User: Which surface of the sulfurtransferase subunit TusC does this nanobody cover?

Target: MKTLTFLARSAPYGSSKAKALLDMVLSAAVFEQKIQYIFLDDGVYQLLAGQDPSSLAAKNVSAALPALELYGVDQVFLDLASLQARGLSTDQLLIPVTTCNAADISKMLAASDMVFSL

Starting nanobody: QVQLQESGGGLVQPGGSLRLSCAASGRTFNILLMSWFRQAPGKEREFVATALSSSGSTFYADSVQGRFTVSRDNAKNTVYLQMNSLKPEDTAVYYCAIFIEGEDGTVKNYWGQGTQVTVSS

This is the structural model for those sequences.
């Protein structure tokens, strides 16, 4: 069993990166890997409730994120500094997360077998 | 291929200062994180400090907060650890780690071989 860490750094709109990373997470969960899913930078926007419905990419991501628990993905982290820099708070989020900081991220990356970032 | 060259370790008296350097060479585009870890004899490797490239944010272990400062020189792909007010408890091998995002979305981590810091009277 490998520890796989996924860094969600892209906004859910304007590209397919957010959805592509989510698909990788769900695929890895099917193969019973230990998953750490970390949202930072613009990736924090993927977690917002009530996203703009005019963006199909954002709608697809927001619709799929609540399913993480069903796939056994329960290690979901959010960089608090990224959230605060954007004027956001944890009560705006679609799913529960564990807040973290750059030290936590560094430690998780150092302990991971593989790391992906989109 | 990426190579890390650590330097700046040595023997210093309590209360003294050292500056560690970690120079990255090779394909070092898109560095995500540059971090320092340390390992004392008989102990597990522990986090010391990190700098996140996207925001420039720095974070420190509680045991070094206020005494150590991490910085980087992007032109030289070098990260520094300024260590002030050193204590015998800071004695360890210090390792530099960098995490680089590739074009395919994988992140690779690279570790230096370590530099010894000894704080002793």
């Amino acid at each position: 069993m490998k520890t796989l860490t996924f860094l969600a750094r892209s906004a859910p709109y304007g590209s397919s990166k957010a959805k592509a990373l989510l698909d990788m997470v769900l695929s890895a969960a099917v193969f019973e890997q230990k998953i750490q899913y970390i949202f930072l930078d613009d990736g924090v926007y993927q977690l917002l409730a009530g996203q703009d419905p005019s963006s199909l990419a954002a709608k697809n991501v927001s619709a799929a994120l609540p399913a993480l628990e069903l796939y056994g993905v329960d290690q979901v982290f959010l960089d608090l500094a990224s959230l605060q820099a954007r004027g956001l708070s944890t009560d705006q989020l679609l799913i529960p997360v564990t807040t973290c900081n750059a030290a936590d991220i560094s430690k998780m990356l150092a302990a991971s077998d593989m790391v992906f970032s989109l | 291929q990426v190579q890390l060259q650590e330097s700046g370790g040595g023997l210093v008296q309590p209360g003294g200062s050292l500056r560690l350097s970690c120079a990255a060479s090779g394909r070092t585009f898109n560095i995500l994180l540059m971090s320092w870890f340390r390992q004392a004899p008989g102990k597990e490797r522990e986090f010391v400090a990190t700098a996140l490239s996207s925001s420039g944010s720095t974070f420190y272990a509680d045991s070094v907060q206020g005494r150590f400062t991490v910085s980087r020189d992007n032109a030289k792909n070098t990260v520094y650890l300024q260590m002030n007010s050193l204590k015998p408890e800071d004695t360890a091998v210090y390792y530099c780690a960098i995490f680089i995002e590739g074009e395919d979305g994988t992140v690779k981590n690279y570790w230096g071989q370590g530099t010894q810091v000894t704080v002793s009277s």

Model: It covers a target helix running from Ala102 to Ala110, a strand from Val115 to Ser117, and loops bearing Arg9 and Asp41. Numbering is sequential along each chain, and residues are the nanobody's unless assigned to the target. All structures and binding effects here come from calculation, not measurement.

User: With the start as the baseline, what about phenylalanine in place of Ser54 in CDR2 and tyrosine in place of Phe99 in CDR3?

Model: This variant is predicted to bind worse. Position 54 trades its hydrogen bond to target Asp41 for contact with target Arg9, while Tyr99 keeps target Leu109 but loses Ala110. Either loss could matter.

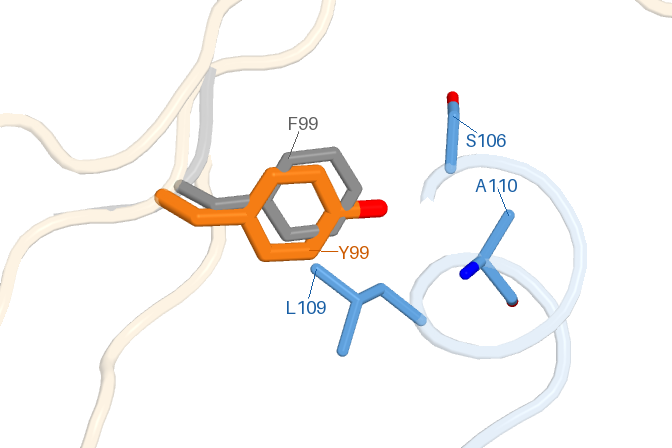
Tyrosine (orange) in place of Phe99 (gray), with target Ser106, Leu109 and Ala110 (blue). The close-ups each come from a single predicted structure, whose polar contacts are dashed; only those that persist from model to model count as bonds in the text.

User: Tyrosine in place of both Thr50 in CDR2 and Thr106 in CDR3?

Model: The calculation strongly disfavors them and finds no reliable pose. The threonines lie against target Ala102 and Ser106, and target Phe116, respectively, so a ring may crowd either site.

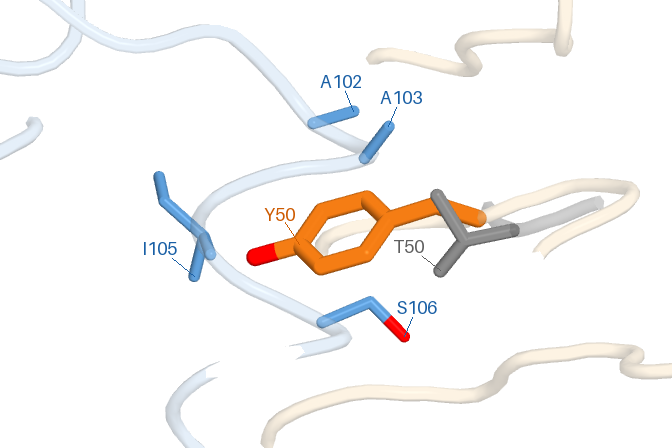
Tyrosine in place of Thr50, near target Ala102 and Ser106.

User: Isoleucine in place of Leu32 in CDR1, with leucine in place of Phe59 in CDR2?

Model: That comes out behind in the prediction. Ile32 keeps target Arg9 and adds Leu7, and Leu59 still covers target Asn101 through Ala103. Neighboring Leu33 loses target Ile105, but the contacts offer little other explanation.

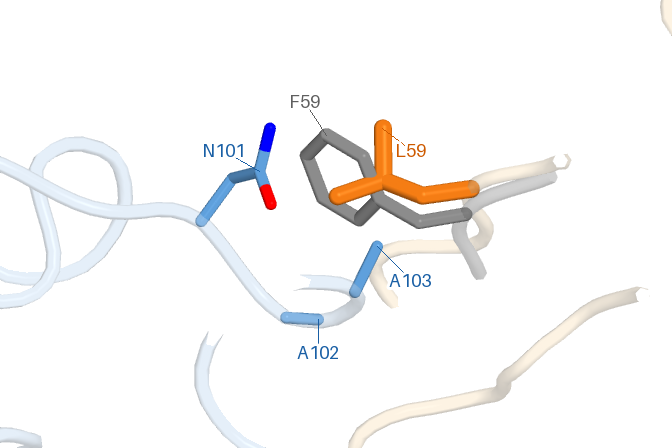
Leucine in place of Phe59, near target Asn101, Ala102 and Ala103.

User: Tyrosine in place of Ser54 and leucine in place of Phe99?

Model: Predicted binding is much worse, and the pose is uncertain. Serine's bond to target Asp41 and the ring against target Leu109 and Ala110 are given up together.

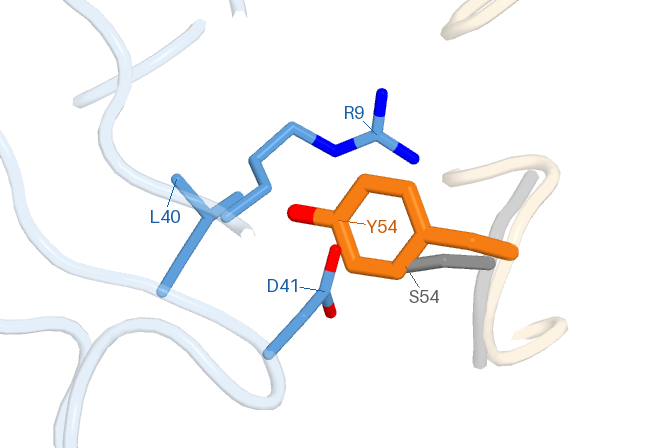
Tyrosine in place of Ser54, overlaid on the earlier pose near target Arg9 and Asp41.

User: Arginine in place of Leu32 and proline in place of Glu101 in CDR3?

Model: The pair falls far behind in the prediction, with no dependable pose. Both original residues meet target Arg9. Proline cannot make glutamate's salt bridge, and the added positive charge may repel that arginine.

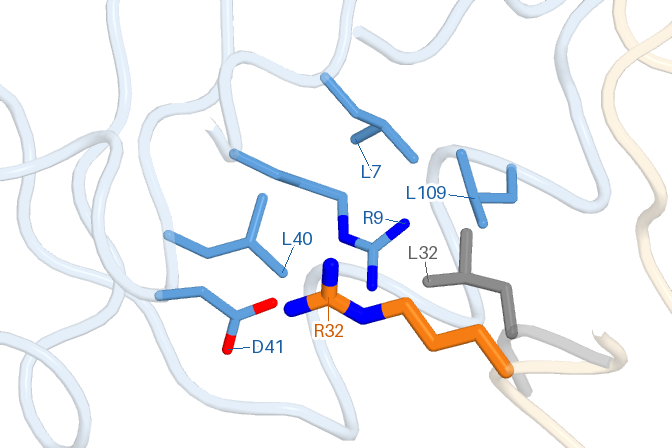
Arginine in place of Leu32, overlaid on the earlier pose near target Leu7 and Arg9.

User: Glutamate in place of Leu33 in CDR1 and arginine in place of Leu52 in CDR2?

Model: This variant is predicted to bind better and becomes the baseline. Leu52 only grazes the target, whereas Arg52 forms a salt bridge with target Asp79. Glu33 gives up target Ile105 and Leu109 but hydrogen-bonds to Ser106. These polar gains seem to outweigh the lost packing, which includes Thr50's.

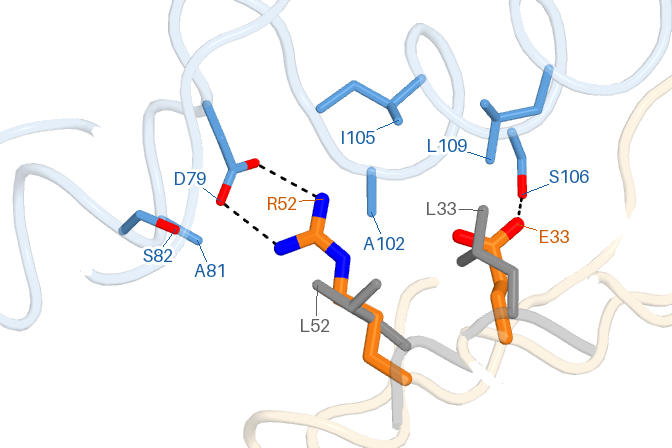
Glutamate in place of Leu33 and arginine in place of Leu52, near target Asp79 and Ser106.

User: Arginine in place of both Ser57 and Thr58 in CDR2?

Model: They are heavily disfavored by the calculation. Neither original residue holds the target, and only Arg57 brushes it, at Ala81. Ser35 loses its hydrogen bond to target Ser106, suggesting an indirect disturbance.

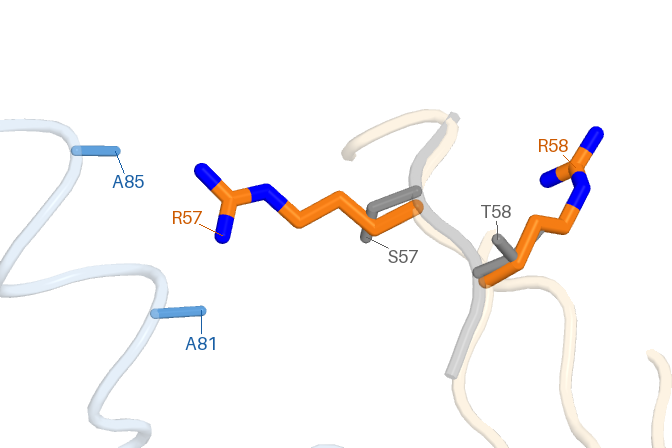
Arginine in place of Ser57 and Thr58, near target Ala81 and Ala85.

User: Glutamine in place of Glu33 and arginine in place of Ser54?

Model: The prediction puts this behind the baseline. Gln33 keeps the hydrogen bond to target Ser106 but not the packing. Arg54 bridges to target Asp41 yet sits near target Arg9, where repulsion may cancel the benefit.

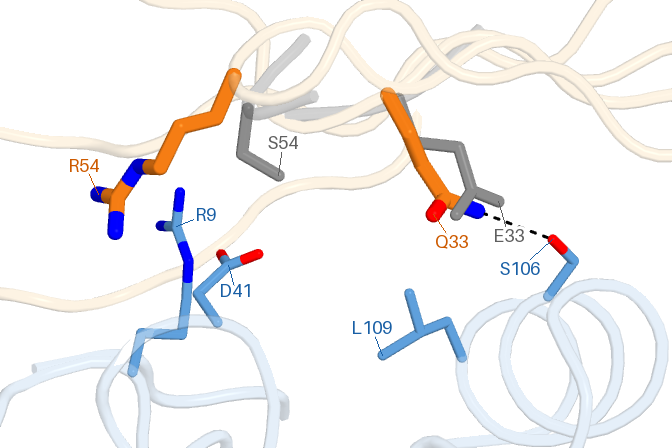
Glutamine in place of Glu33 and arginine in place of Ser54, near target Arg9, Asp41 and Ser106.

User: Valine in place of Ile31 in CDR1 and tyrosine in place of Arg52?

Model: This is predicted to bind far worse. Tyr52 retains target Ala102 but loses the salt bridge to Asp79. That is the likelier cause, since position 31 has no lasting contact either way.

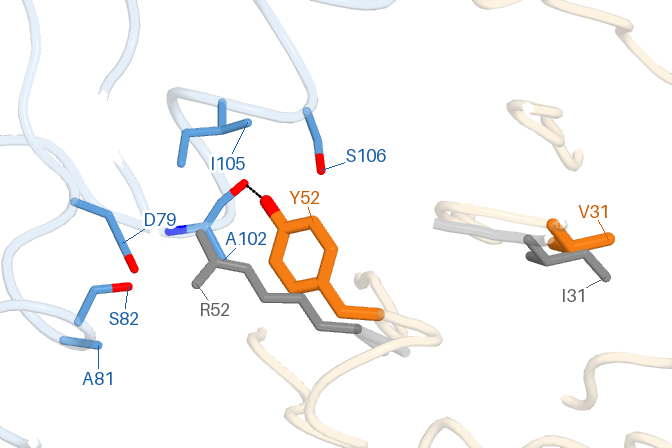
Tyrosine in place of Arg52 and valine in place of Ile31, with target Asp79 and Ala102.

User: Threonine in place of both Met34 in CDR1 and Ser53 in CDR2?

Model: The calculation favors them, and both join the baseline. Neither position steadily touches the target, before or after. Contact with target Ala102 passes from Arg52 to Thr50, which hardly explains the gain.

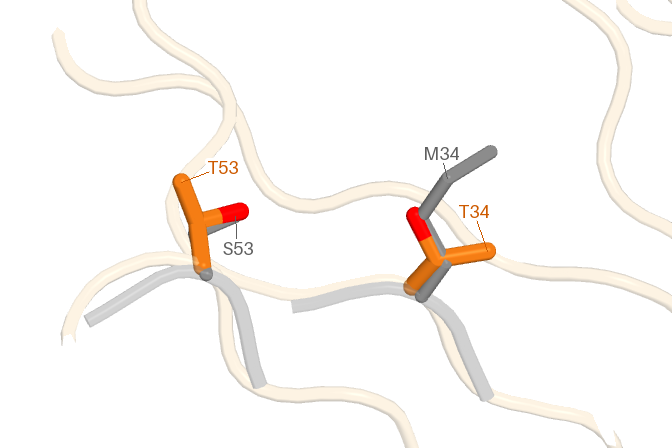
Threonine in place of Met34 and Ser53, with no target residue close enough to show.

User: Arginine in place of Phe59 and threonine in place of Val107 in CDR3?

Model: These come out far behind in the prediction, without a trustworthy pose. Phe59 covers the start of the target helix, and Val107 rests on target Val115 while bonding to its backbone. Both sites may prefer nonpolar side chains.

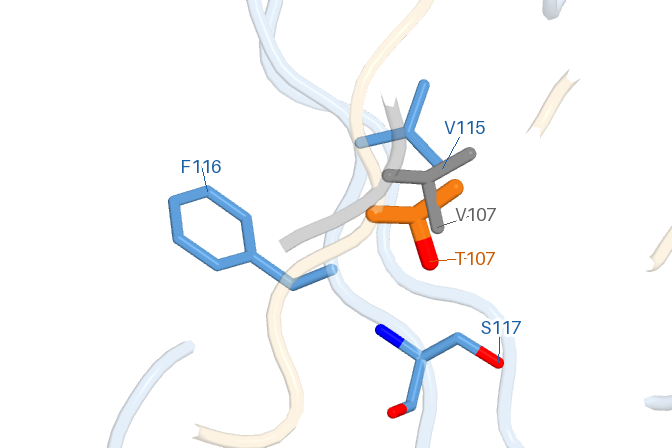
Threonine in place of Val107, near target Val115, Phe116 and Ser117.

User: Glutamine in place of Leu32 and arginine in place of Thr106?

Model: The variant is strongly disfavored by the calculation. Gln32 hydrogen-bonds to target Arg9 instead of lying against it, and Arg106 adds target Met114 to Phe116. However, Glu101 loses its salt bridge to target Arg9, plausibly a greater cost.

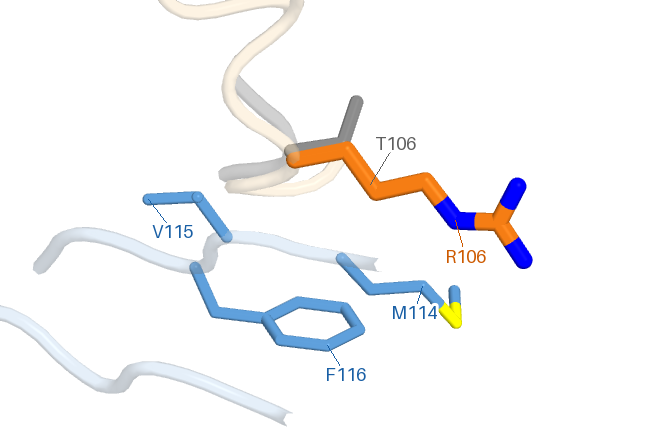
Arginine in place of Thr106, near target Met114 and Phe116.

User: Tyrosine in place of Glu33 and serine in place of Gly105 in CDR3?

Model: The prediction is about level, so the baseline stays. Tyr33 trades the bond to target Ser106 for packing against Ala102, Ile105 and Leu109. Ser105 keeps the backbone bond to target Ser117 and adds Leu118. Arg52 shifts from target Asp79 to Asp41, near Arg9, and Ser54 loses its bond, so gains and losses may cancel.

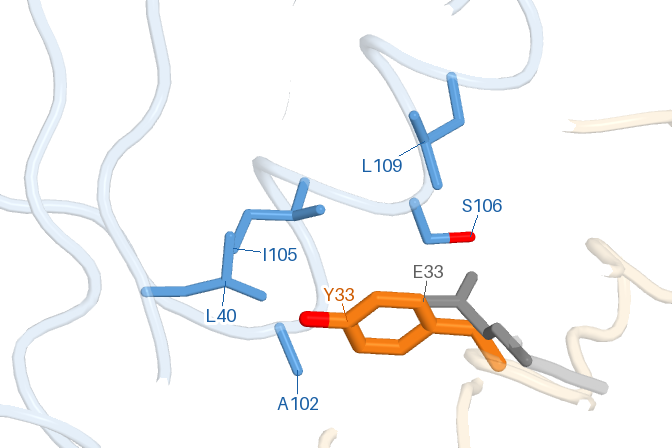
Tyrosine in place of Glu33, near target Ala102, Ile105 and Leu109.

User: Glycine in place of Ser54 and isoleucine in place of Val107?

Model: Binding is predicted to be worse. Ile107 preserves valine's contacts and adds target Ser117, so suspicion falls on glycine, which has no hydroxyl for target Asp41.

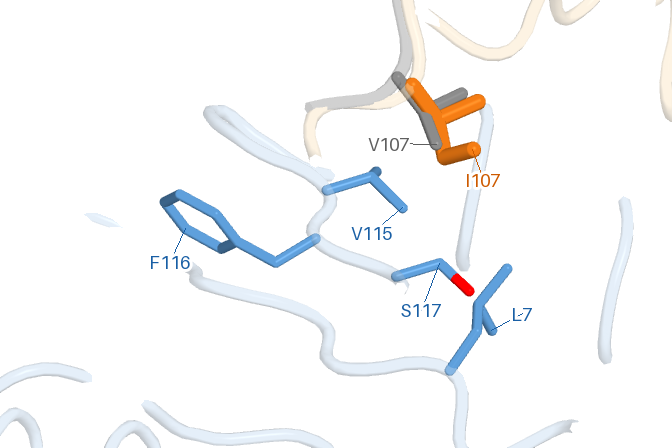
Isoleucine in place of Val107, near target Val115 and Ser117.

User: The same isoleucine in place of Val107, now with proline in place of Gly105?

Model: The calculation sees little difference, and the baseline stands. Both backbone bonds survive, and Pro105 adds target Met24, Phe116 and Leu118, while Thr106 loses Phe116. Isoleucine seems tolerable, further implicating the glycine at 54.

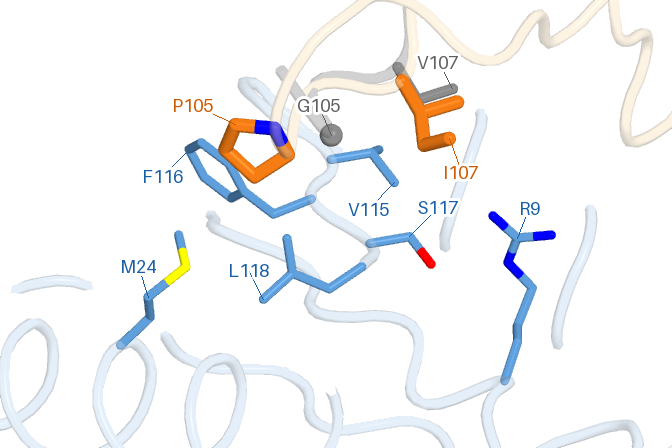
Proline in place of Gly105 and isoleucine in place of Val107, near target Met24 and Val115 through Leu118.

User: Alanine in place of Leu32 and threonine in place of Phe59?

Model: Much worse binding is predicted. Ala32 scarcely reaches target Arg9, and Thr59 keeps target Ala102 but loses Asn101 and Ala103. The smaller side chains probably cover too little surface.

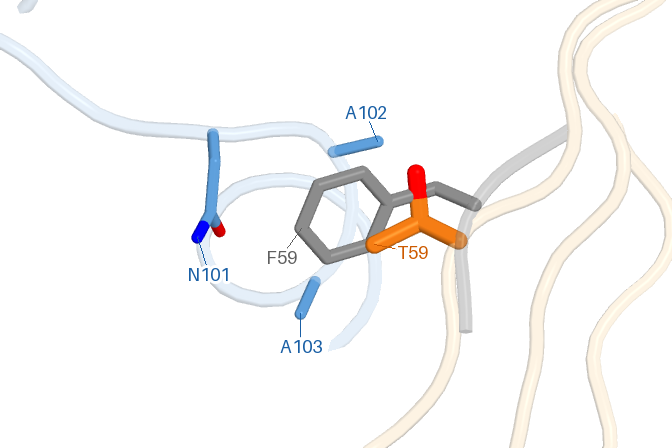
Threonine in place of Phe59, near target Asn101, Ala102 and Ala103.

User: Glutamate in place of Thr50 and phenylalanine in place of Asn109 in CDR3?

Model: The calculation puts them far behind and yields no convincing pose. Thr50 meets target Ala102, and Asn109 skims target Ala110. A charge or a ring may fit poorly against these small nonpolar residues.

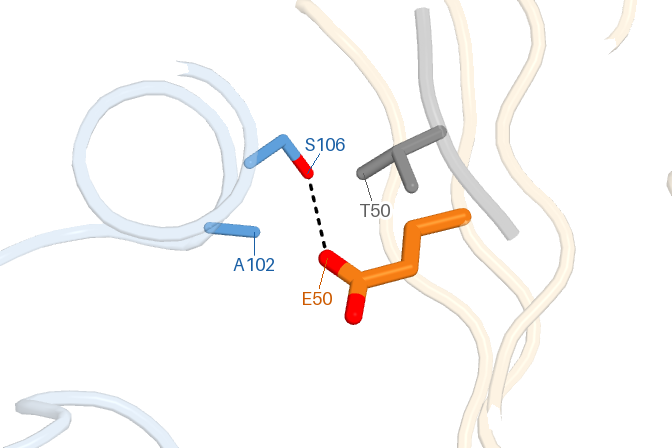
Glutamate in place of Thr50, near target Ala102 and Ser106.

User: Aspartate in place of Phe29 in CDR1 and leucine in place of Arg52?

Model: This variant is predicted to bind much worse. Leu52 touches target Ala102, but the bridge to Asp79 disappears again, and packing gained elsewhere apparently cannot compensate. Position 29 has no stable target contact, though aspartate could unsettle its loop.

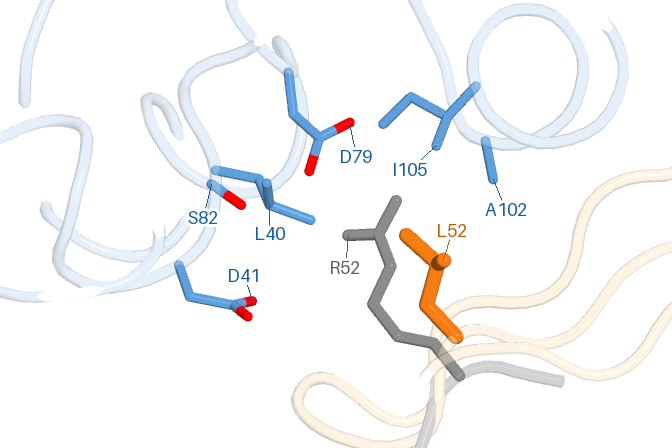
Leucine in place of Arg52, near target Asp79 and Ala102.

User: Aspartate in place of Glu101 and threonine in place of Asn109?

Model: They come out ahead in the prediction and enter the baseline. Asp101 keeps the salt bridge to target Arg9, and Thr109 drops a faint contact with target Ala110. The shorter acid may hold the bridge with less flexibility, but the contacts leave the cause open.

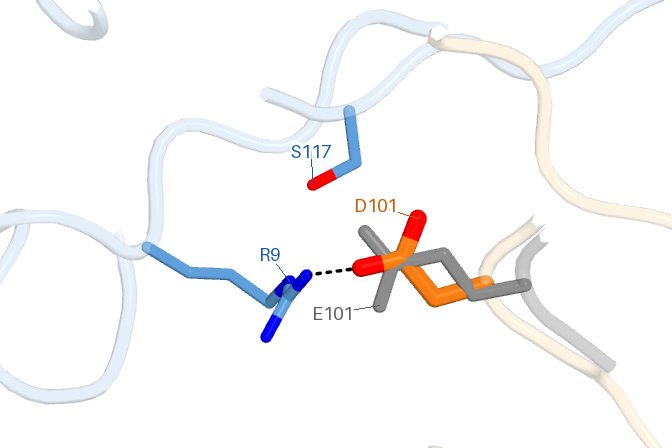
Aspartate in place of Glu101, near target Arg9 and Ser117.

User: Which design is best overall, and what does this target want?

Model: The best carries Glu33, Thr34, Arg52, Thr53, Asp101 and Thr109. It is predicted to bind far better than the start, with a confidently modelled interface.

Final nanobody: QVQLQESGGGLVQPGGSLRLSCAASGRTFNILETSWFRQAPGKEREFVATARTSSGSTFYADSVQGRFTVSRDNAKNTVYLQMNSLKPEDTAVYYCAIFIDGEDGTVKTYWGQGTQVTVSS

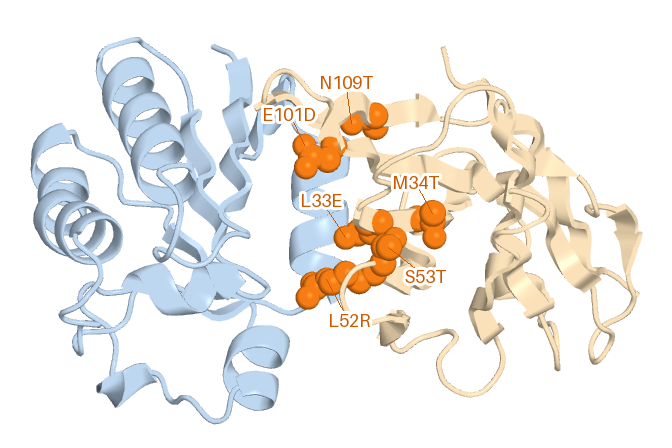
The final complex, with the target pale blue, the nanobody pale orange and changed side chains as orange spheres.

Replacements come in pairs, so individual preferences are inferred. The predictions favor an acid at 101 and leucine at 32 for target Arg9, arginine at 52 for target Asp79 and Asp41, and a small hydroxyl at 54 for target Asp41.

Along the target helix, they favor phenylalanine at 59 and 99, a compact Thr50, and hydrogen bonds from Glu33 and Ser35 to target Ser106, with framework Phe37, Phe47 and Trp111 adding nonpolar cover. Positions 105 and 107 bond to the target strand through their backbones and allow some variation, with valine or isoleucine suiting 107.

The predictions argue against losing the salt bridges, shrinking 32 or 59, putting bulk or charge at 50 or 106, and adding arginine at 32 or 54 beside target Arg9.